Q: The target is an HPt domain-containing protein from an Acidobacteriota bacterium: MIRCGGWRGTRRAHRTTGTDVDPEFDELKREFLAEADEKVREIQAKLDGDRGPQSLERLVYLAHQLKGSGGSYGFQRISTDAEELEKAVELLHSGGPDERVEERIQQHAVNLRAEVDRRMRELATPAR

The starting design is a 63-residue minibinder: DLLEIIFRLLEEYLESPDPSGAEEAFKKLKEILIENGFSAKERKEFYRAFFKMLSYELWKRSR

Where do they meet?

A: Mainly along the binder's second and third helices. These face the target's acidic Asp22, Glu24, Glu27 and Glu31, its hydrophobic Phe25 and Leu28, and its stretch from His64 to Tyr73. All structures and binding effects here are computed, not measured.

Q: With the start as our working design, how would the binder fare carrying Tyr47Val?

A: Likely worse. Tyr47, on helix 3, hydrogen-bonds to target Glu24 and rests against target Leu28. Valine cannot make that bond, but no reliable pose emerges to show whether this is the cause.

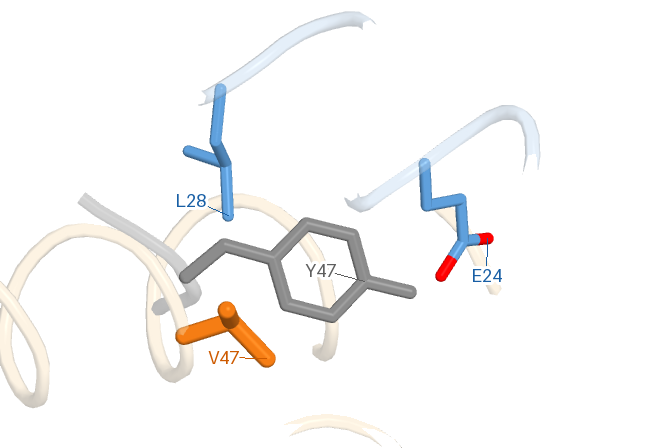
Tyr47Val, with the old side chain gray, the new one orange, and target Glu24 and Leu28 blue. Dashes in these pictures mark polar contacts in a single prediction; the text counts only contacts that most of the models share.

Q: How would Gly21Ser + Tyr47Arg + Leu58Glu change the interaction?

A: It is predicted to weaken it greatly. Gly21 has no steady contact, but the other edits put charges where the binder meets target Leu28 and Ser72. The pose is uncertain, and the effects cannot be separated.

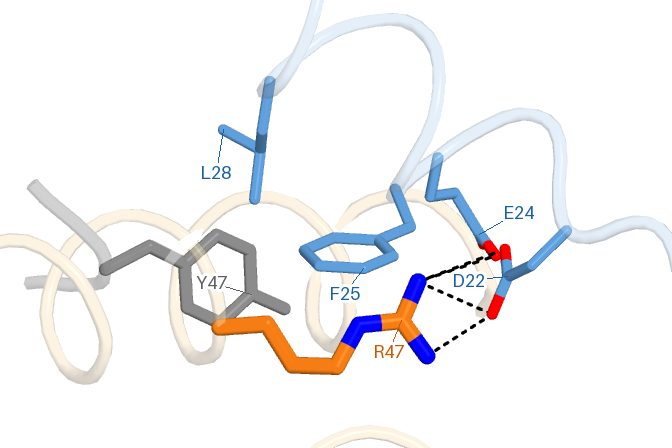
Tyr47Arg beside target Asp22, Glu24, Phe25 and Leu28.

Q: Does Glu23Thr + Phe51Val + Leu54Thr reduce the binder's hold?

A: Yes, the modelled hold is reduced, and the pose shifts. Phe51, on helix 3, spans target Phe25, Leu28, Ser72 and Tyr73, of which valine reaches only Tyr73. Thr54 just grazes target Ser72, where leucine packs, while position 23 still meets target Phe25. Lost hydrophobic packing is a plausible cause.

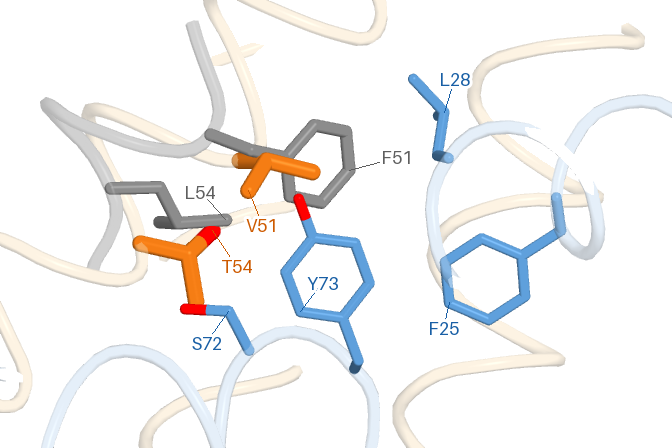
Phe51Val and Leu54Thr with target Phe25, Leu28, Ser72 and Tyr73.

Q: Is Lys30Tyr + Arg48Leu + Phe51Val a better, worse or equivalent binder?

A: Worse, by prediction, with no dependable pose. Besides shrinking Phe51, it removes the charges that pair Lys30 with target Asp22 and Glu24, and Arg48 with target Glu31. Any of these losses could contribute.

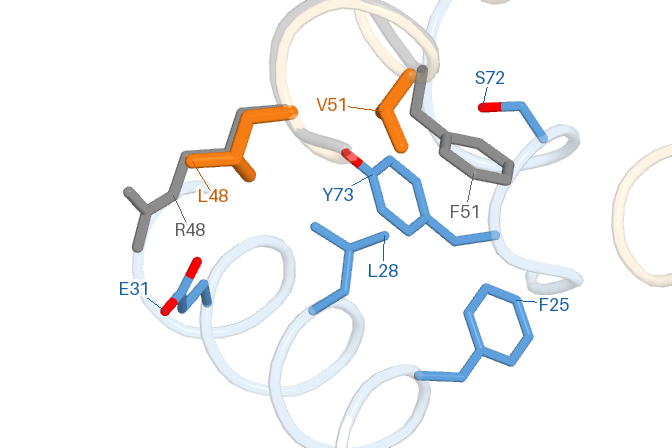
Phe51Val and Arg48Leu, laid onto the earlier pose, with target Phe25, Leu28, Glu31, Ser72 and Tyr73.

Q: Does Phe26Leu give better affinity than the working design?

A: No, poorer predicted affinity. Phe26, on helix 2, lies against target Asp22, Glu24 and Phe25. Leucine may cover that surface less well than a flat ring, though its placement is unresolved.

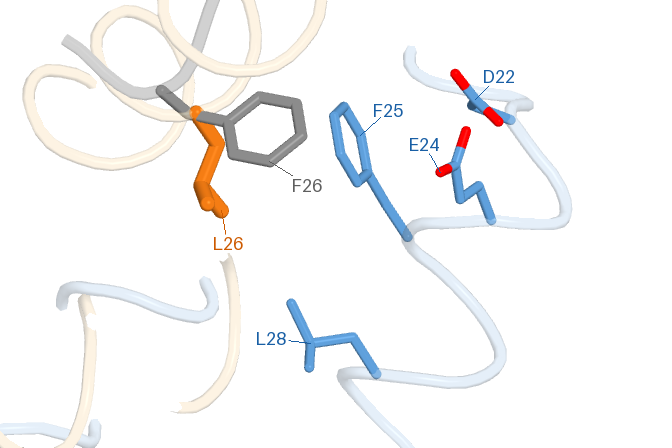
Phe26Leu near target Asp22, Glu24, Phe25 and Leu28.

Q: How would the binder fare with Ser55Ala?

A: Likely on par, so the working design stays. Ser55, on helix 3, touches target Ser69 and hydrogen-bonds to target Ser72. Alanine loses the bond and only brushes Ser69, but the pose shifts, perhaps compensating.

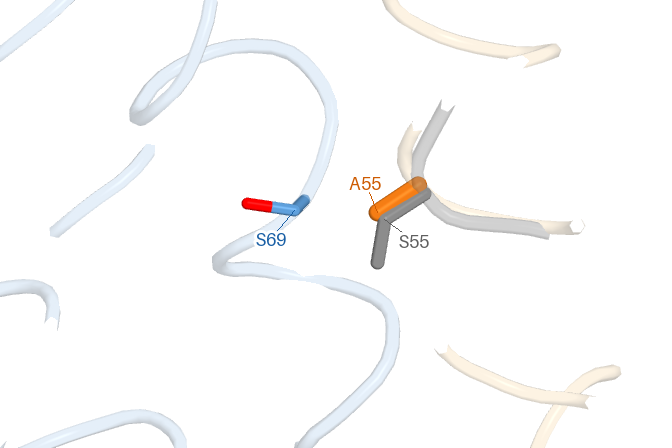
Ser55Ala beside target Ser69, with the old binder laid onto the new pose.

Q: How would Tyr47Arg alone change the interaction?

A: It would weaken it sharply in the prediction, leaving no trustworthy pose. A long, charged side chain may fit poorly by target Leu28, despite the acids nearby. This edit could account for the earlier drop with Gly21Ser and Leu58Glu.

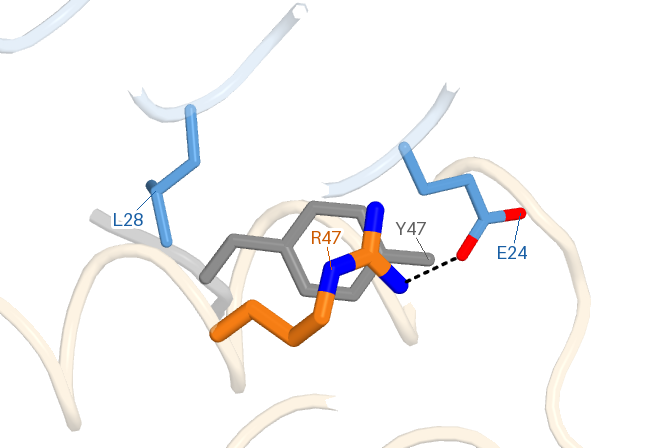
Tyr47Arg with target Glu24 and Leu28.

Q: Does Tyr47Ser loosen the hold?

A: No, the computed hold becomes firmer, and this is now the working design. Serine gives up the bond to target Glu24 and scarcely reaches target Leu28. The binder shifts: its Phe51 leaves Leu28, its Ala22 meets target Tyr73, and its Tyr13 contacts target Ser72 and hydrogen-bonds to the backbone of target Gly71. A small polar residue may permit a seating that tyrosine, valine and arginine do not.

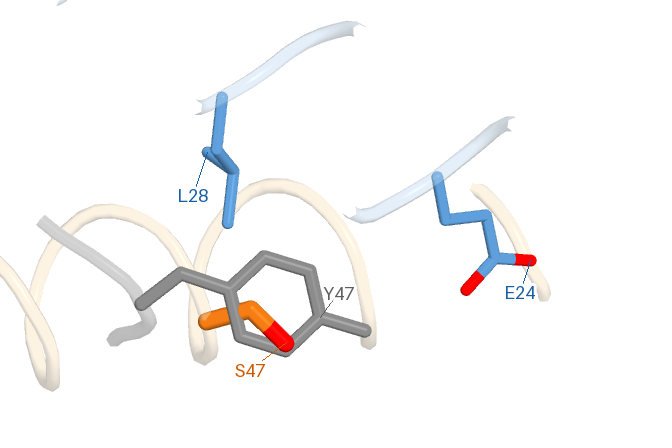
Tyr47Ser with target Glu24 and Leu28.

Q: Is Lys30Leu + Lys44Ala + Arg48Gln better, worse or equivalent?

A: A far worse binder, as modelled. The original residues form salt bridges with target Asp22, Glu24, Glu27 and Glu31. Neutralizing all three probably costs attraction to this acidic patch, although no clear pose confirms it.

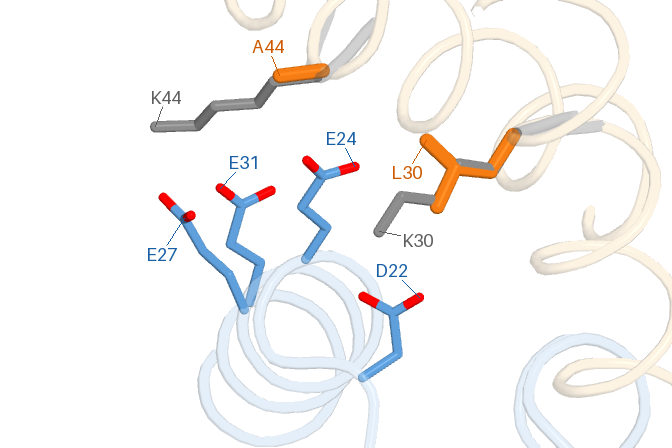
Lys30Leu and Lys44Ala, laid onto the earlier pose, with target Asp22, Glu24, Glu27 and Glu31.

Q: Does Phe51Val alone improve affinity?

A: No, expected affinity is much poorer. Valine keeps target Tyr73 but loses target Phe25 and Ser72. Binder Tyr13 and Ala22 also lose packing, and Lys30 its bridge to target Glu24, suggesting that the ring steadies the wider interface.

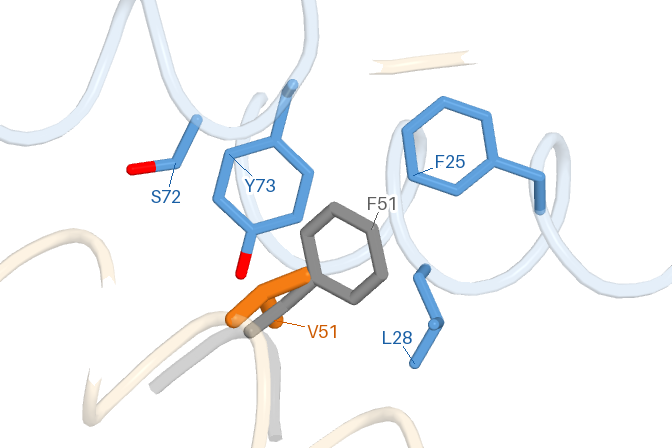
Phe51Val among target Phe25, Leu28, Ser72 and Tyr73.

Q: After Lys27Gln + Lys44Met + Trp59Phe, does binding go down?

A: No, predicted binding goes up, and all three join the working design. Gln27 trades a salt bridge with target Asp20 for a hydrogen bond to target Asp22. Met44 gives up the bridge to target Glu27 but lies along target Glu24, Glu27 and Leu28. Phe59 keeps tryptophan's contacts with target His64 and adds target Tyr61 and Gln65. Broader packing may explain the gain, but no single edit can be credited.

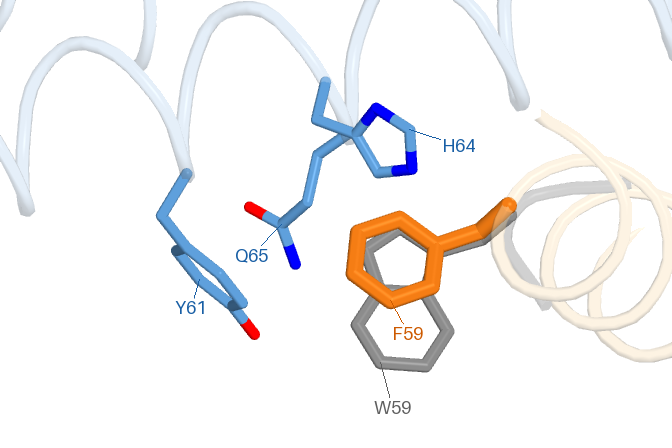
Trp59Phe against target Tyr61, His64 and Gln65.

Q: How would the binder fare with Phe26Leu + Arg48Lys + Phe59Tyr?

A: Likely far worse, with no reliable pose. Phe26Leu is unfavorable alone in the starting design. Lysine's shorter reach toward target Glu31, or the added hydroxyl near target His64, might compound that.

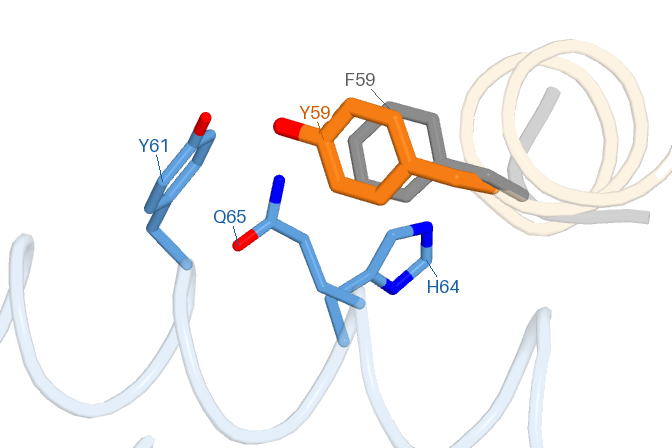
Phe59Tyr against target Tyr61, His64 and Gln65.

Q: What would Arg48Gln do to the interaction?

A: It is expected to weaken it. Glutamine still rests on target Leu28 and Glu31, but a hydrogen bond replaces the salt bridge to Glu31. Since packing survives, the charge itself seems to matter.

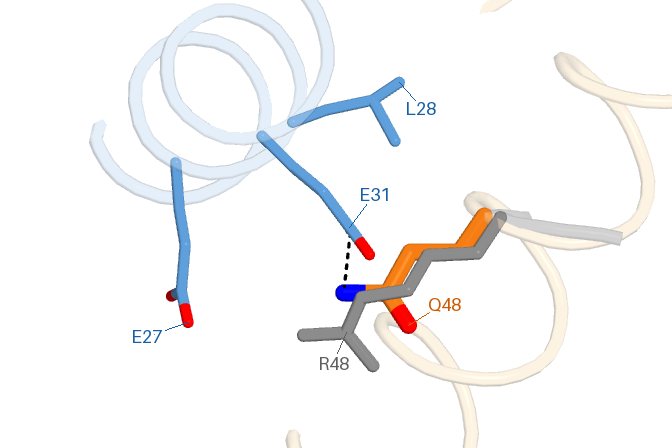
Arg48Gln near target Glu27, Leu28 and Glu31.

Q: Does Gly21Leu reduce the hold?

A: No, the modelled hold tightens, and the edit is carried forward. Neither residue steadily touches the target, so direct contacts don't explain it. Nearby, binder Pro19 gains packing against target Gly71 and Gly74. Leucine favors helices more than glycine does and may steady the start of helix 2.

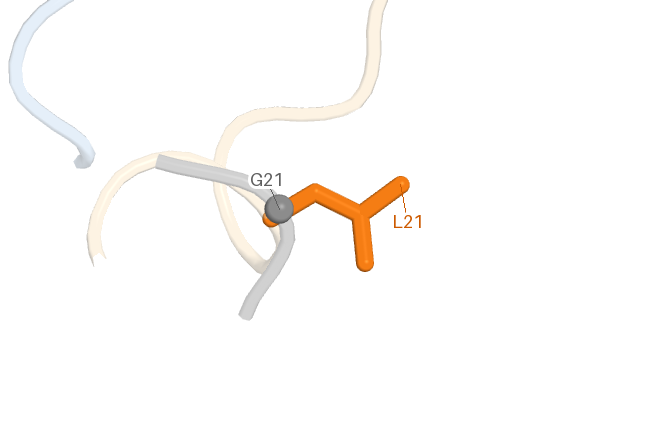
Gly21Leu, with no target residue close enough to draw.

Q: Is Pro19Gly + Tyr56His + Leu58Ala better, worse or equivalent?

A: Predicted to be worse. Gly19 only skims target Gly71, Gly74 and Gln76, where proline packs. Ala58 keeps target Gly68 but loses target Ser72, and position 56 has no steady contact either way. Hydrogen bonds from binder Tyr13 and Ser55 also disappear, so the smaller residues may loosen this side of the interface.

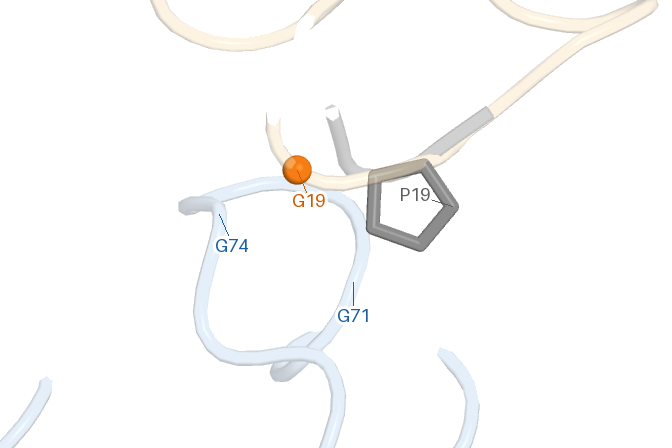
Pro19Gly by target Gly71 and Gly74, with the old binder laid onto the new pose.

Q: Does Leu10Val + Pro17Met + Ser55Ala give better affinity?

A: No, far poorer computed affinity. Ala55 loses the hydrogen bond to target Ser72, and binder Pro19 leaves target Gly71, although binder Tyr13 gains contacts with Ser72. Positions 10, in helix 1, and 17, in a loop, make no steady target contact, so any effect of theirs is presumably indirect.

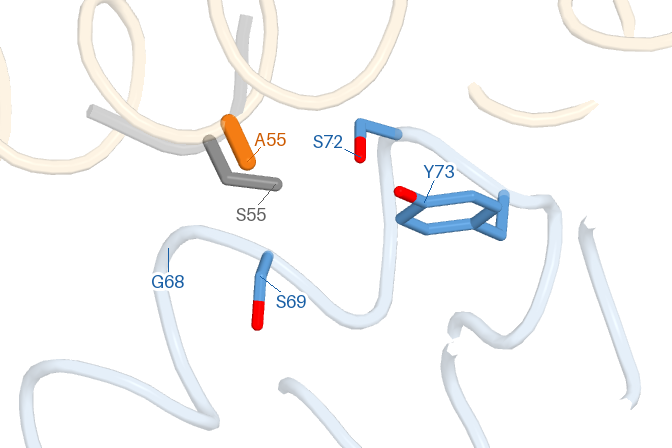
Ser55Ala with target Gly68, Ser69, Ser72 and Tyr73.

Q: With Ser55Ala alone on this working design, does binding go down?

A: Yes, predicted binding falls, though less than with the triple edit. The bond to target Ser72 goes, as do binder Tyr13's bond to target Gly71 and Phe51's contact with target Leu28. An edit that is neutral at the start is costly here, perhaps because the hydroxyl supports the newer pose.

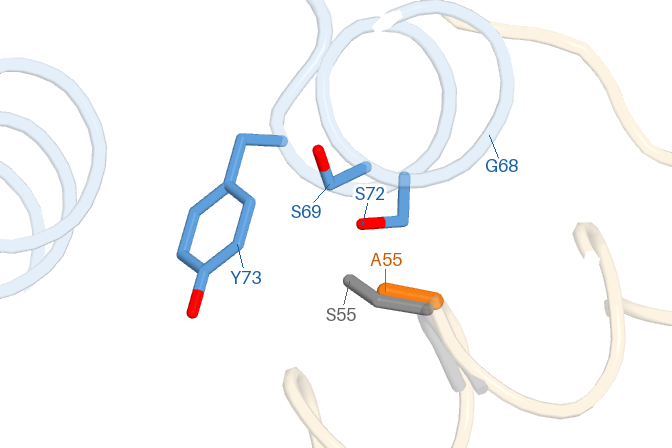
Ser55Ala beside target Gly68, Ser69, Ser72 and Tyr73.

Q: Which design is best overall?

A: The one carrying Gly21Leu + Lys27Gln + Lys44Met + Tyr47Ser + Trp59Phe. It is predicted to bind far better than the start, with a confidently modelled interface.

Its sequence is: DLLEIIFRLLEEYLESPDPSLAEEAFQKLKEILIENGFSAKERMEFSRAFFKMLSYELFKRSR

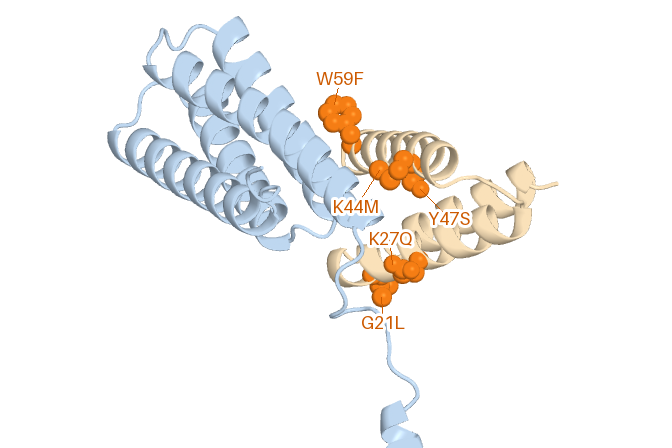
The whole final complex, with the target pale blue, the binder pale orange and side chains changed from the start as orange spheres.

Q: What does this target want from a binder?

A: The predictions favor aromatic rings at binder positions 26 and 51, covering target Phe25 and Leu28, with Phe51 also reaching target Ser72 and Tyr73. Around them, they favor positive charges facing the target's acids, most clearly Arg48 against target Glu31. Binder Lys30, Arg43 and Lys52 likewise pair with target Asp22, Glu24 and Glu35. Not every bridge is needed, since Gln27, Met44 and Phe59 are favored as a group.

Along the target's glycine-rich stretch from Gly68 to Gly74, they favor packing from binder Pro19 and Leu58 and hydrogen bonds from the hydroxyls of Tyr13 and Ser55. Serine at 47 and leucine at 21 appear to help indirectly, through how the binder sits.

They argue against shrinking the rings at 26 and 51, neutralizing Arg48, placing valine or arginine at 47, and removing the Ser55 hydroxyl from the final design.